# Substitutions in a minibinder against a phage major tail tube protein

The target is a phage major tail tube protein.

Target sequence: MAGTYIDICGPILGATVYSDNILVARDCEFELPEIAPATADIQASGTLSLPIIQLIDNMEATIKKIGVDAGLRKMIQFRSQQLEVRFVQQIVKTNGMTTEIGCKAFIRGIPSKIPGLSGKVGEAVEAEAVYNLLKYQLYADGVEQWCVDRTAGVIRIAGVDYAEKMNSLL

Starting binder sequence: SSYMYNYSKKEMREIMQEYIEIAKILYPGKKEYEERIKRMEKILAEVDMNTPEEKMRERMLEVIELFN

Predicted structure:
Amino acid sequence: MAGTYIDICGPILGATVYSDNILVARDCEFELPEIAPATADIQASGTLSLPIIQLIDNMEATIKKIGVDAGLRKMIQFRSQQLEVRFVQQIVKTNGMTTEIGCKAFIRGIPSKIPGLSGKVGEAVEAEAVYNLLKYQLYADGVEQWCVDRTAGVIRIAGVDYAEKMNSLL
Amino acid sequence: SSYMYNYSKKEMREIMQEYIEIAKILYPGKKEYEERIKRMEKILAEVDMNTPEEKMRERMLEVIELFN
Repeated sequence: MAGTYIDICGPILGATVYSDNILVARDCEFELPEIAPATADIQASGTLSLPIIQLIDNMEATIKKIGVDAGLRKMIQFRSQQLEVRFVQQIVKTNGMTTEIGCKAFIRGIPSKIPGLSGKVGEAVEAEAVYNLLKYQLYADGVEQWCVDRTAGVIRIAGVDYAEKMNSLL
Repeated sequence: SSYMYNYSKKEMREIMQEYIEIAKILYPGKKEYEERIKRMEKILAEVDMNTPEEKMRERMLEVIELFN
């Protein structure tokens, strides 16, 4: 049954973040959200204008930025931003060989808070940028894994558009 | 923080409007968020181009805080 097991995902080997096509962070820590069904309250009240967007709970992304520089200034602008998180993932094949795949997350988000800055003389300043997402699309090795777009009403996972199916059942 | 003070009054009003519009997309139908969105809308309605710049910034930050 080795041919039915998926490859083992290994460590992230590198990461970069762009905001509106401007490089804002390298080798940063990031957290991309889960995609989860919305609560019944949202579904009941949200049928008027964009019912598909109300089937998925709120999504947040977090990018931990070190340093106060032009990149941080761009990341914290109080406007929606097109963020691109690029990272390289190691894959351990079922035969024991390793390979590397490039992943890209395309997200559209707006800062949900002003990050606090902390620092001491002799230490790096740290800021945690948090975004509420209107769109979250992930590619791995050029293949789309999912796309959730609240403004376009898209919930596509592994090539299947669940928003259209869910709407036909409601 | 110094990275926030460069917005013009016009830009600050636009920011408040954008946060309100996005909140309506992200949080429709939840009663708590509906009340917060109404408070955000009230704040925006209480300012105009005669509002002093420092007060406008304070109101913008209140809207962003309510967004969370």

Nothing here has been measured in the lab; all structures and effects on binding are computed predictions.

## 1. Y19H, I22Y, K30G

In the starting binder, our baseline, Tyr19 touches target Phe78 and Ile110 and hydrogen-bonds to the Pro111 backbone. Binder Ile22 rests on target Ile110 and Leu134, while binder Lys30 has no steady partner.

The mutant is expected to hurt binding badly. It cannot be placed confidently on the target, perhaps because histidine cannot match Tyr19's reach and tyrosine crowds position 22.

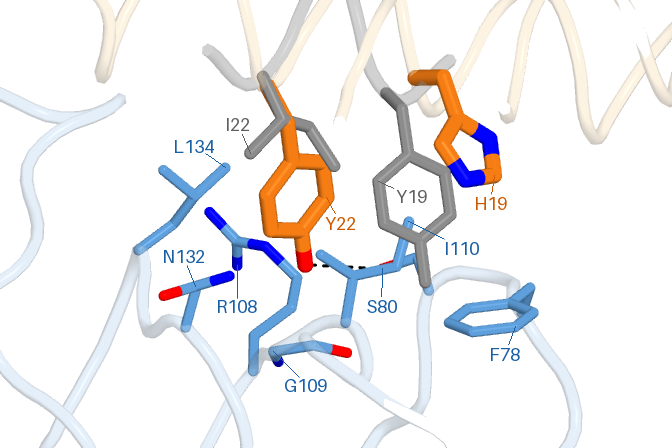
I22Y and Y19H near target Phe78, Ile110 and Leu134, with old side chains gray, new ones orange and target residues blue. The close-ups each come from a single predicted structure, whose polar contacts are dashed; the description keeps to bonds found in a majority of the models.

## 2. Y3W, L26G, K30D

Binder Tyr3 contacts target Ile76 and Leu117 and hydrogen-bonds to the Pro115 backbone. Binder Leu26 meets target Leu134 and Arg150; binder Lys30 makes no lasting contact.

The predicted effect is strongly negative, and no reliable pose emerges. Glycine removes a packing side chain and may also weaken the first helix.

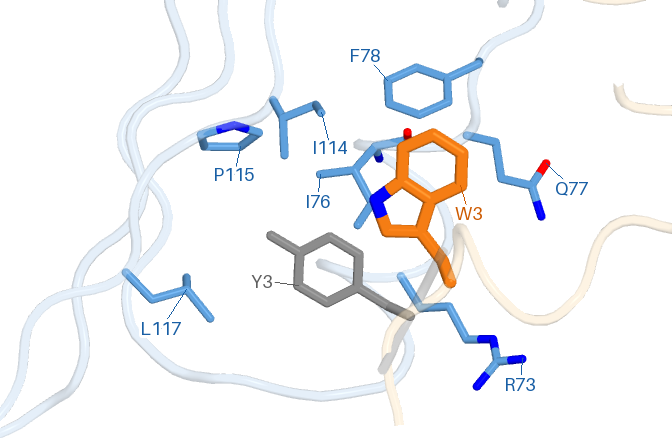
Y3W overlaid on the baseline pose, near target Ile76, Pro115 and Leu117.

## 3. Y3F, E18I, Y19F

Binder Tyr3 and Tyr19 hydrogen-bond to the target backbone at Pro115 and Pro111, respectively. Binder Glu18 forms a salt bridge with target Arg79, hydrogen-bonds to Ser80 and touches Ile110.

These substitutions are expected to hurt greatly, leaving the binding mode uncertain. Lost hydrogen bonds are a plausible cause, since neither new side chain at 18 or 19 can make them.

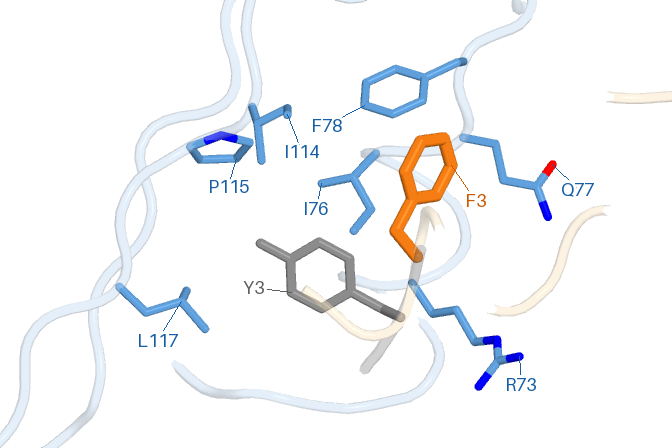
Y3F overlaid on the baseline pose, near target Ile76, Pro115 and Leu117.

## 4. M4L, Y5F, N68Q

In the binder's opening loop, Met4 touches target Phe78 and Ile114, and Tyr5 has no steady partner. The binder's last residue, Asn68, contacts target Ser112 and hydrogen-bonds to its backbone.

The predicted effect is positive, and this mutant becomes the baseline. Leu4 now meets target Ile76 and Leu117, Phe5 covers target Ile76 and Phe78, and Gln68 touches target Lys113. Better burial of hydrophobic surface may outweigh the contacts that binder Tyr3 and Leu61 lose, though no substitution can be credited alone.

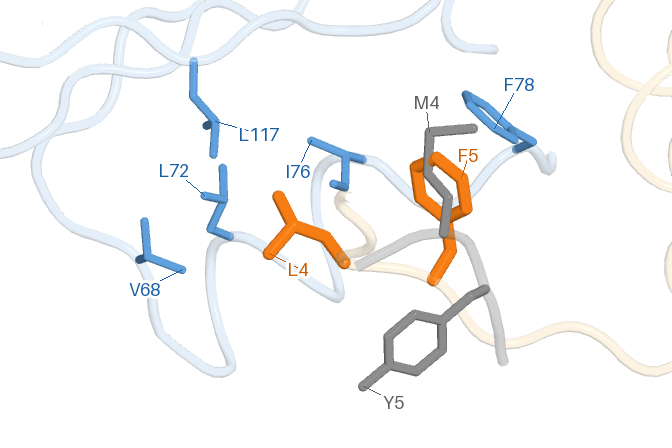
M4L and Y5F near target Ile76, Phe78 and Leu117, with the old binder overlaid on the new pose.

## 5. Y7Q, E18I, Y19M

Binder Tyr7 lies against target Gln77 and Phe78, hydrogen-bonding to both. Binder Glu18 engages target Arg79 and Ser80, and binder Tyr19 bonds to target Pro111.

This combination is expected to hurt severely. It gives no dependable pose, probably because two aromatic rings and several polar links disappear together.

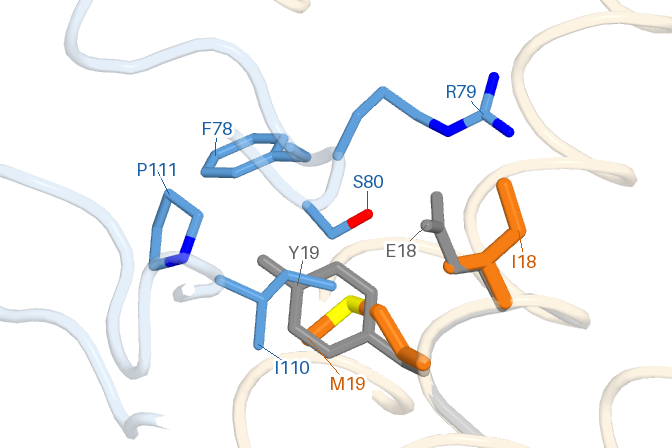
E18I and Y19M overlaid on the baseline pose, near target Arg79, Ser80 and Pro111.

## 6. R57M

Arg57, in the binder's third helix, has no consistent contact with the target.

The substitution is expected to help, so it joins the baseline. Met57 has no steady partner either, but binder Leu61, one turn along, regains target Phe78. The benefit seems indirect, possibly through how the helix sits.

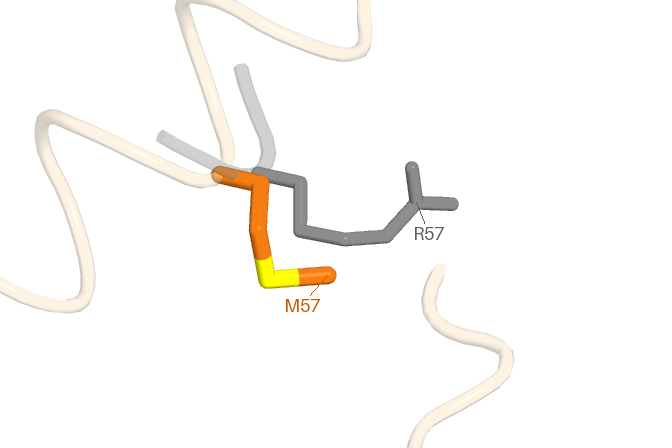
R57M, with no target residue near enough to draw.

## 7. I22A, L26W, I64W

Binder Ile22 touches target Ile110 and Leu134, binder Leu26 meets target Asn132 and Leu134, and binder Ile64 contacts target Phe78 and Lys113.

A large negative effect is predicted, with no trustworthy placement. Alanine may leave a gap, while the tryptophans may overfill their sites.

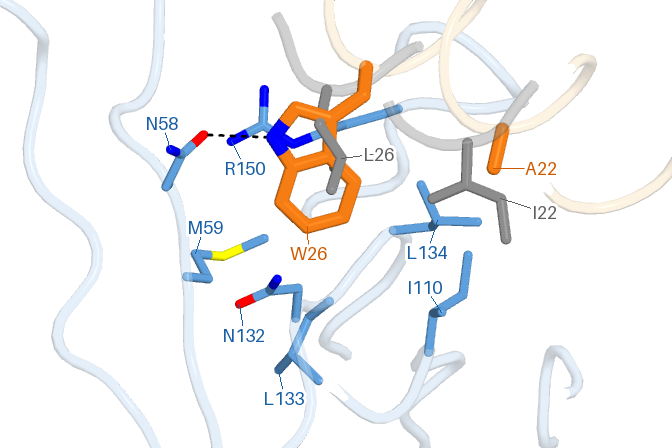
L26W and I22A near target Ile110, Asn132 and Leu134.

## 8. F5Y, I25V, F67I

Binder Phe5 contacts target Ile76, Phe78 and Pro115, and binder Ile25 meets target Leu134 and Thr151. Binder Phe67 spans target Ile110, Ser112 and Asn132.

The mutant is expected to hurt considerably. Tyr5 and Val25 keep most of those partners, but Ile67 loses target Ile110, keeping Ser112 and making a backbone hydrogen bond to Asn132. Binder Glu18 also loses one hydrogen bond to target Ser80. Such losses may outweigh a new salt bridge from binder Lys30 to target Asp57.

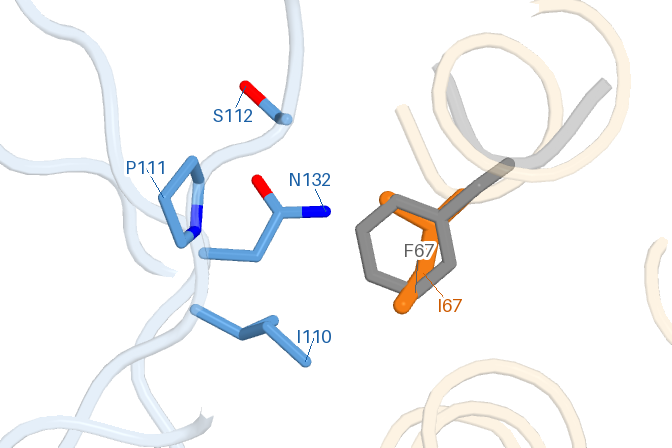
F67I near target Ile110, Ser112 and Asn132.

## 9. F5Y, Y33R, M60L

Binder Phe5 sits on target Ile76, Phe78 and Pro115, and binder Met60 also touches Phe78. Tyr33, in the binder's second helix, lacks a steady target contact.

Together the substitutions are expected to help, and all enter the baseline. Tyr5 hydrogen-bonds to the target's Ile76 backbone and contacts Ile76, Gln77 and Phe78. Leu60 only grazes Phe78, Arg33 finds no partner, and binder Glu18 stops packing against target Arg79. The new hydrogen bond may contribute, but F5Y also occurs in mutant 8 without it, so context seems to matter.

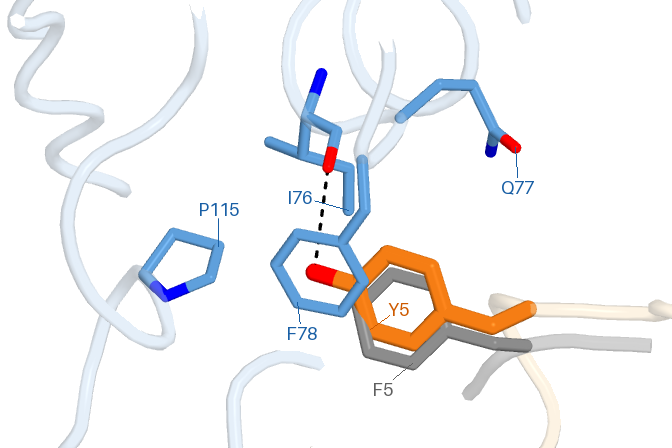
F5Y near target Ile76, Gln77 and Phe78.

## 10. S1Q, Y5V, E18F

Binder Ser1 makes no regular contact, binder Tyr5 covers target Ile76 through Phe78, and binder Glu18 hydrogen-bonds to target Ser80.

The predicted effect is sharply negative, and the pose is unresolved. Neither valine nor phenylalanine offers a side-chain hydrogen bond, which may explain it.

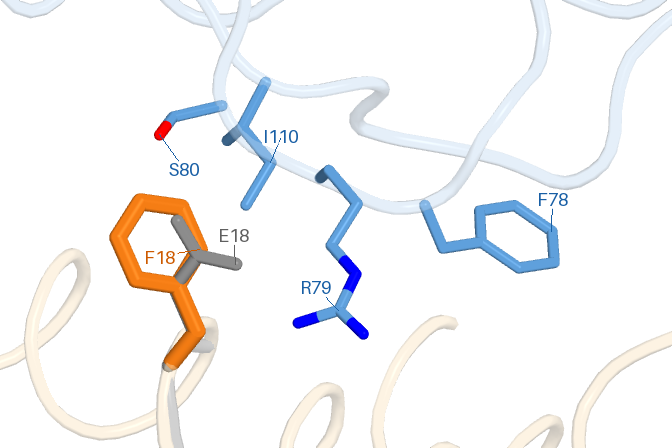
E18F overlaid on the baseline pose, near target Arg79, Ser80 and Ile110.

## 11. E11L

Glu11, in the binder's first helix, just brushes target Arg79.

This single substitution is expected to hurt badly, with no confident placement. So slight a contact does not explain the result, though lost longer-range attraction to the arginine is possible.

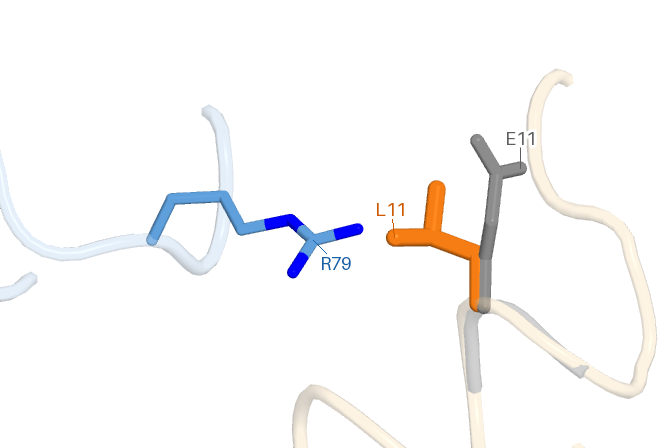
E11L overlaid on the baseline pose, near target Arg79.

## 12. L4S, I64S, E65I

Binder Leu4 touches target Ile76, and binder Ile64 meets target Phe78 and Lys113. Binder Glu65 has no steady partner.

A strongly negative effect is predicted. The complex is poorly defined, plausibly because small polar serines replace two hydrophobic contacts.

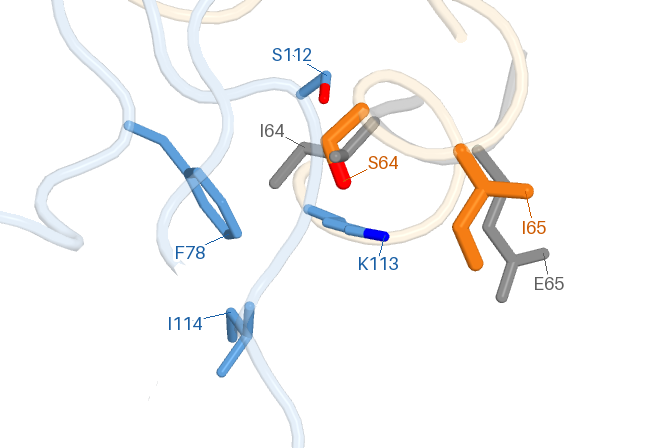
I64S and E65I near target Phe78, Lys113 and Ile114.

## 13. E14H

Glu14, in the binder's first helix, makes no lasting target contact.

The substitution is expected to hurt greatly. His14 makes none either, while binder Tyr5 and Tyr7 lose packing against target Gln77, and binder Ile15 loses target Arg79. Removing negative charge near Arg79 may shift this region, although the contacts leave the cause open.

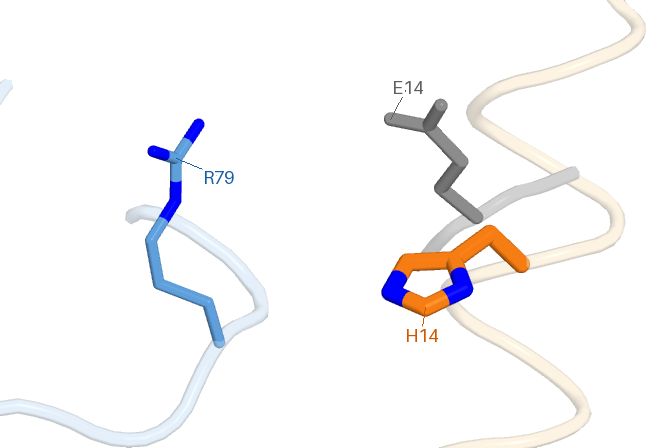
E14H near target Arg79.

## 14. Y7I, I15Y, I22W

Binder Tyr7 bonds to target Gln77 and Phe78, binder Ile15 rests on target Phe78 and Arg79, and binder Ile22 meets target Ile110 and Leu134.

The predicted effect is heavily negative, without a reliable pose. Likely reasons are Tyr7's missing hydrogen bonds and crowding from the two new rings.

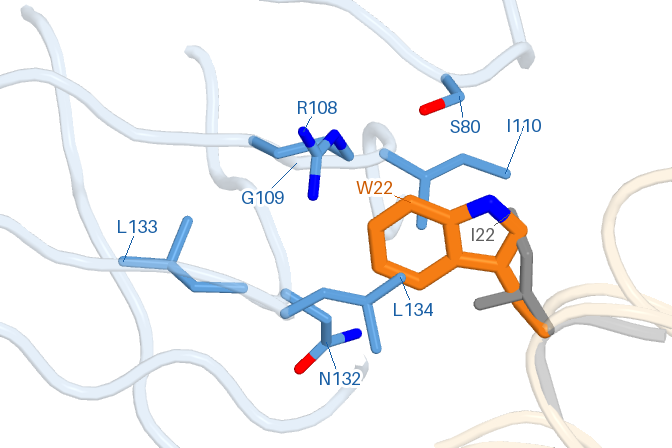
I22W near target Ile110, Asn132 and Leu134.

## 15. L4N, L26F, Q68F

Binder Leu4 contacts target Ile76, binder Leu26 touches target Asn132 and Leu134, and binder Gln68 lies against target Lys113.

This mutant is expected to hurt severely, and its placement is uncertain. Asparagine may be too polar for position 4, and phenylalanine too bulky for position 26.

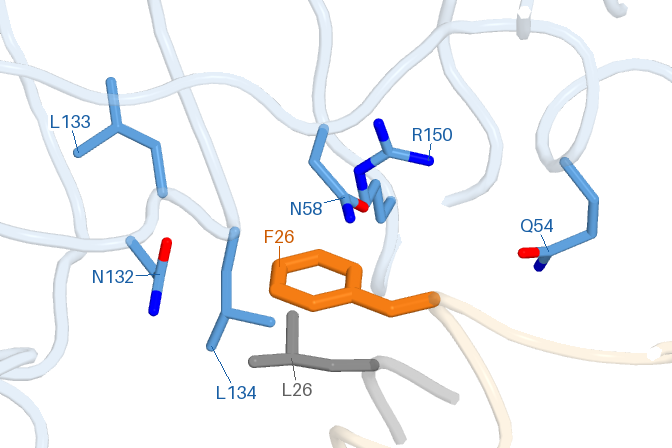
L26F near target Asn132, Leu134 and Arg150.

## 16. L4W, I15Y, F67L

Binder Leu4 meets target Ile76, binder Ile15 touches target Phe78 and Arg79, and binder Phe67 covers target Ile110, Ser112 and Asn132.

The predicted effect is again very negative, with no convincing pose. Shape may be the problem, since two side chains grow and the third loses its flat ring.

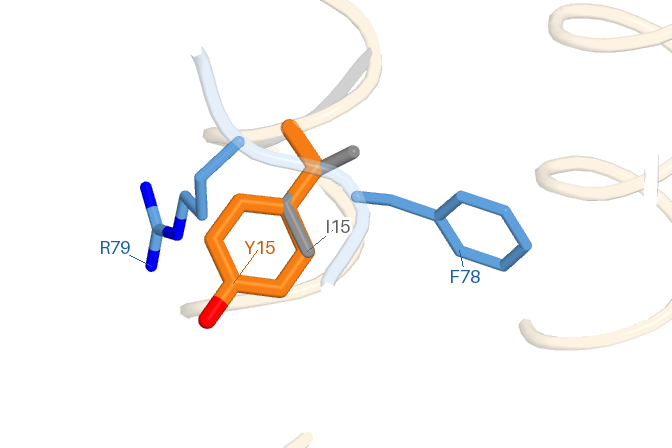
I15Y overlaid on the baseline pose, near target Phe78 and Arg79.

## 17. Y5N, E18F, F67L

Binder Tyr5 and Glu18 hydrogen-bond to target Ile76 and Ser80, respectively, while binder Phe67 lies across target Ile110, Ser112 and Asn132.

The set is expected to hurt badly, leaving the pose in doubt. It probably sacrifices both aromatic packing and the bonds to Ser80.

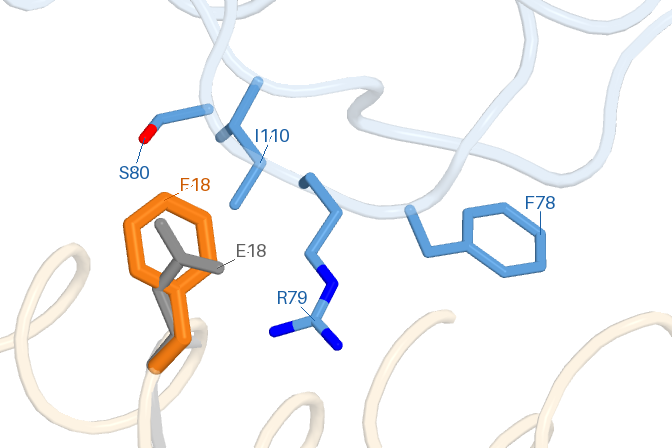
E18F overlaid on the baseline pose, near target Phe78, Ser80 and Ile110.

## What this target wants from a binder

The best design is mutant 9, predicted to bind far better than the start. It carries M4L, Y33R, R57M, M60L and N68Q, with position 5 back at tyrosine.

Final sequence: SSYLYNYSKKEMREIMQEYIEIAKILYPGKKEREERIKRMEKILAEVDMNTPEEKMMERLLEVIELFQ

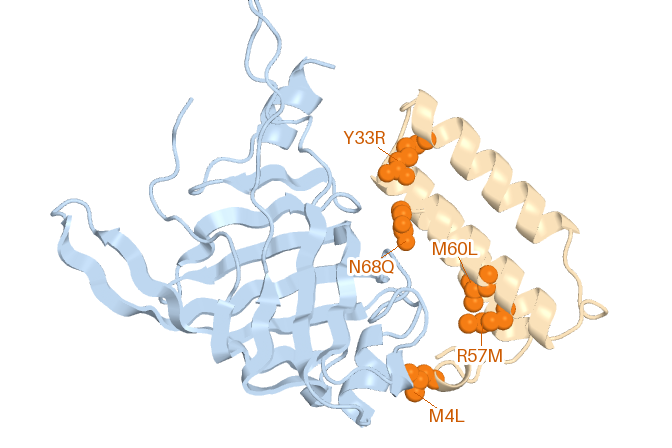
The final complex, with the target pale blue, the binder pale orange and side chains that differ from the start as orange spheres.

The predictions favor closely fitted hydrophobic cover of two target patches. Around target Ile76 and Phe78, the binder uses Leu4, Tyr5, Tyr7, Ile15, Leu61 and Ile64. Around target Ile110 and Leu134, it uses Ile22, Ile25, Leu26 and Phe67, with Tyr19 bridging the patches. Medium aliphatic side chains appear to suit positions 4, 15, 22, 26 and 64, and aromatic rings suit 5 and 67.

They also favor side chains that hydrogen-bond to the target backbone: binder Tyr5 to Ile76, Tyr7 to Phe78, Glu18 to Ser80 and Tyr19 to Pro111.

They disfavor bulky rings or tiny or polar residues at the aliphatic sites, and the removal of those hydrogen-bonding groups, although this evidence comes from combined substitutions. The single substitutions show that positions with little or no contact matter too: the predictions favor methionine at 57 and keeping the binder's glutamates at 11 and 14.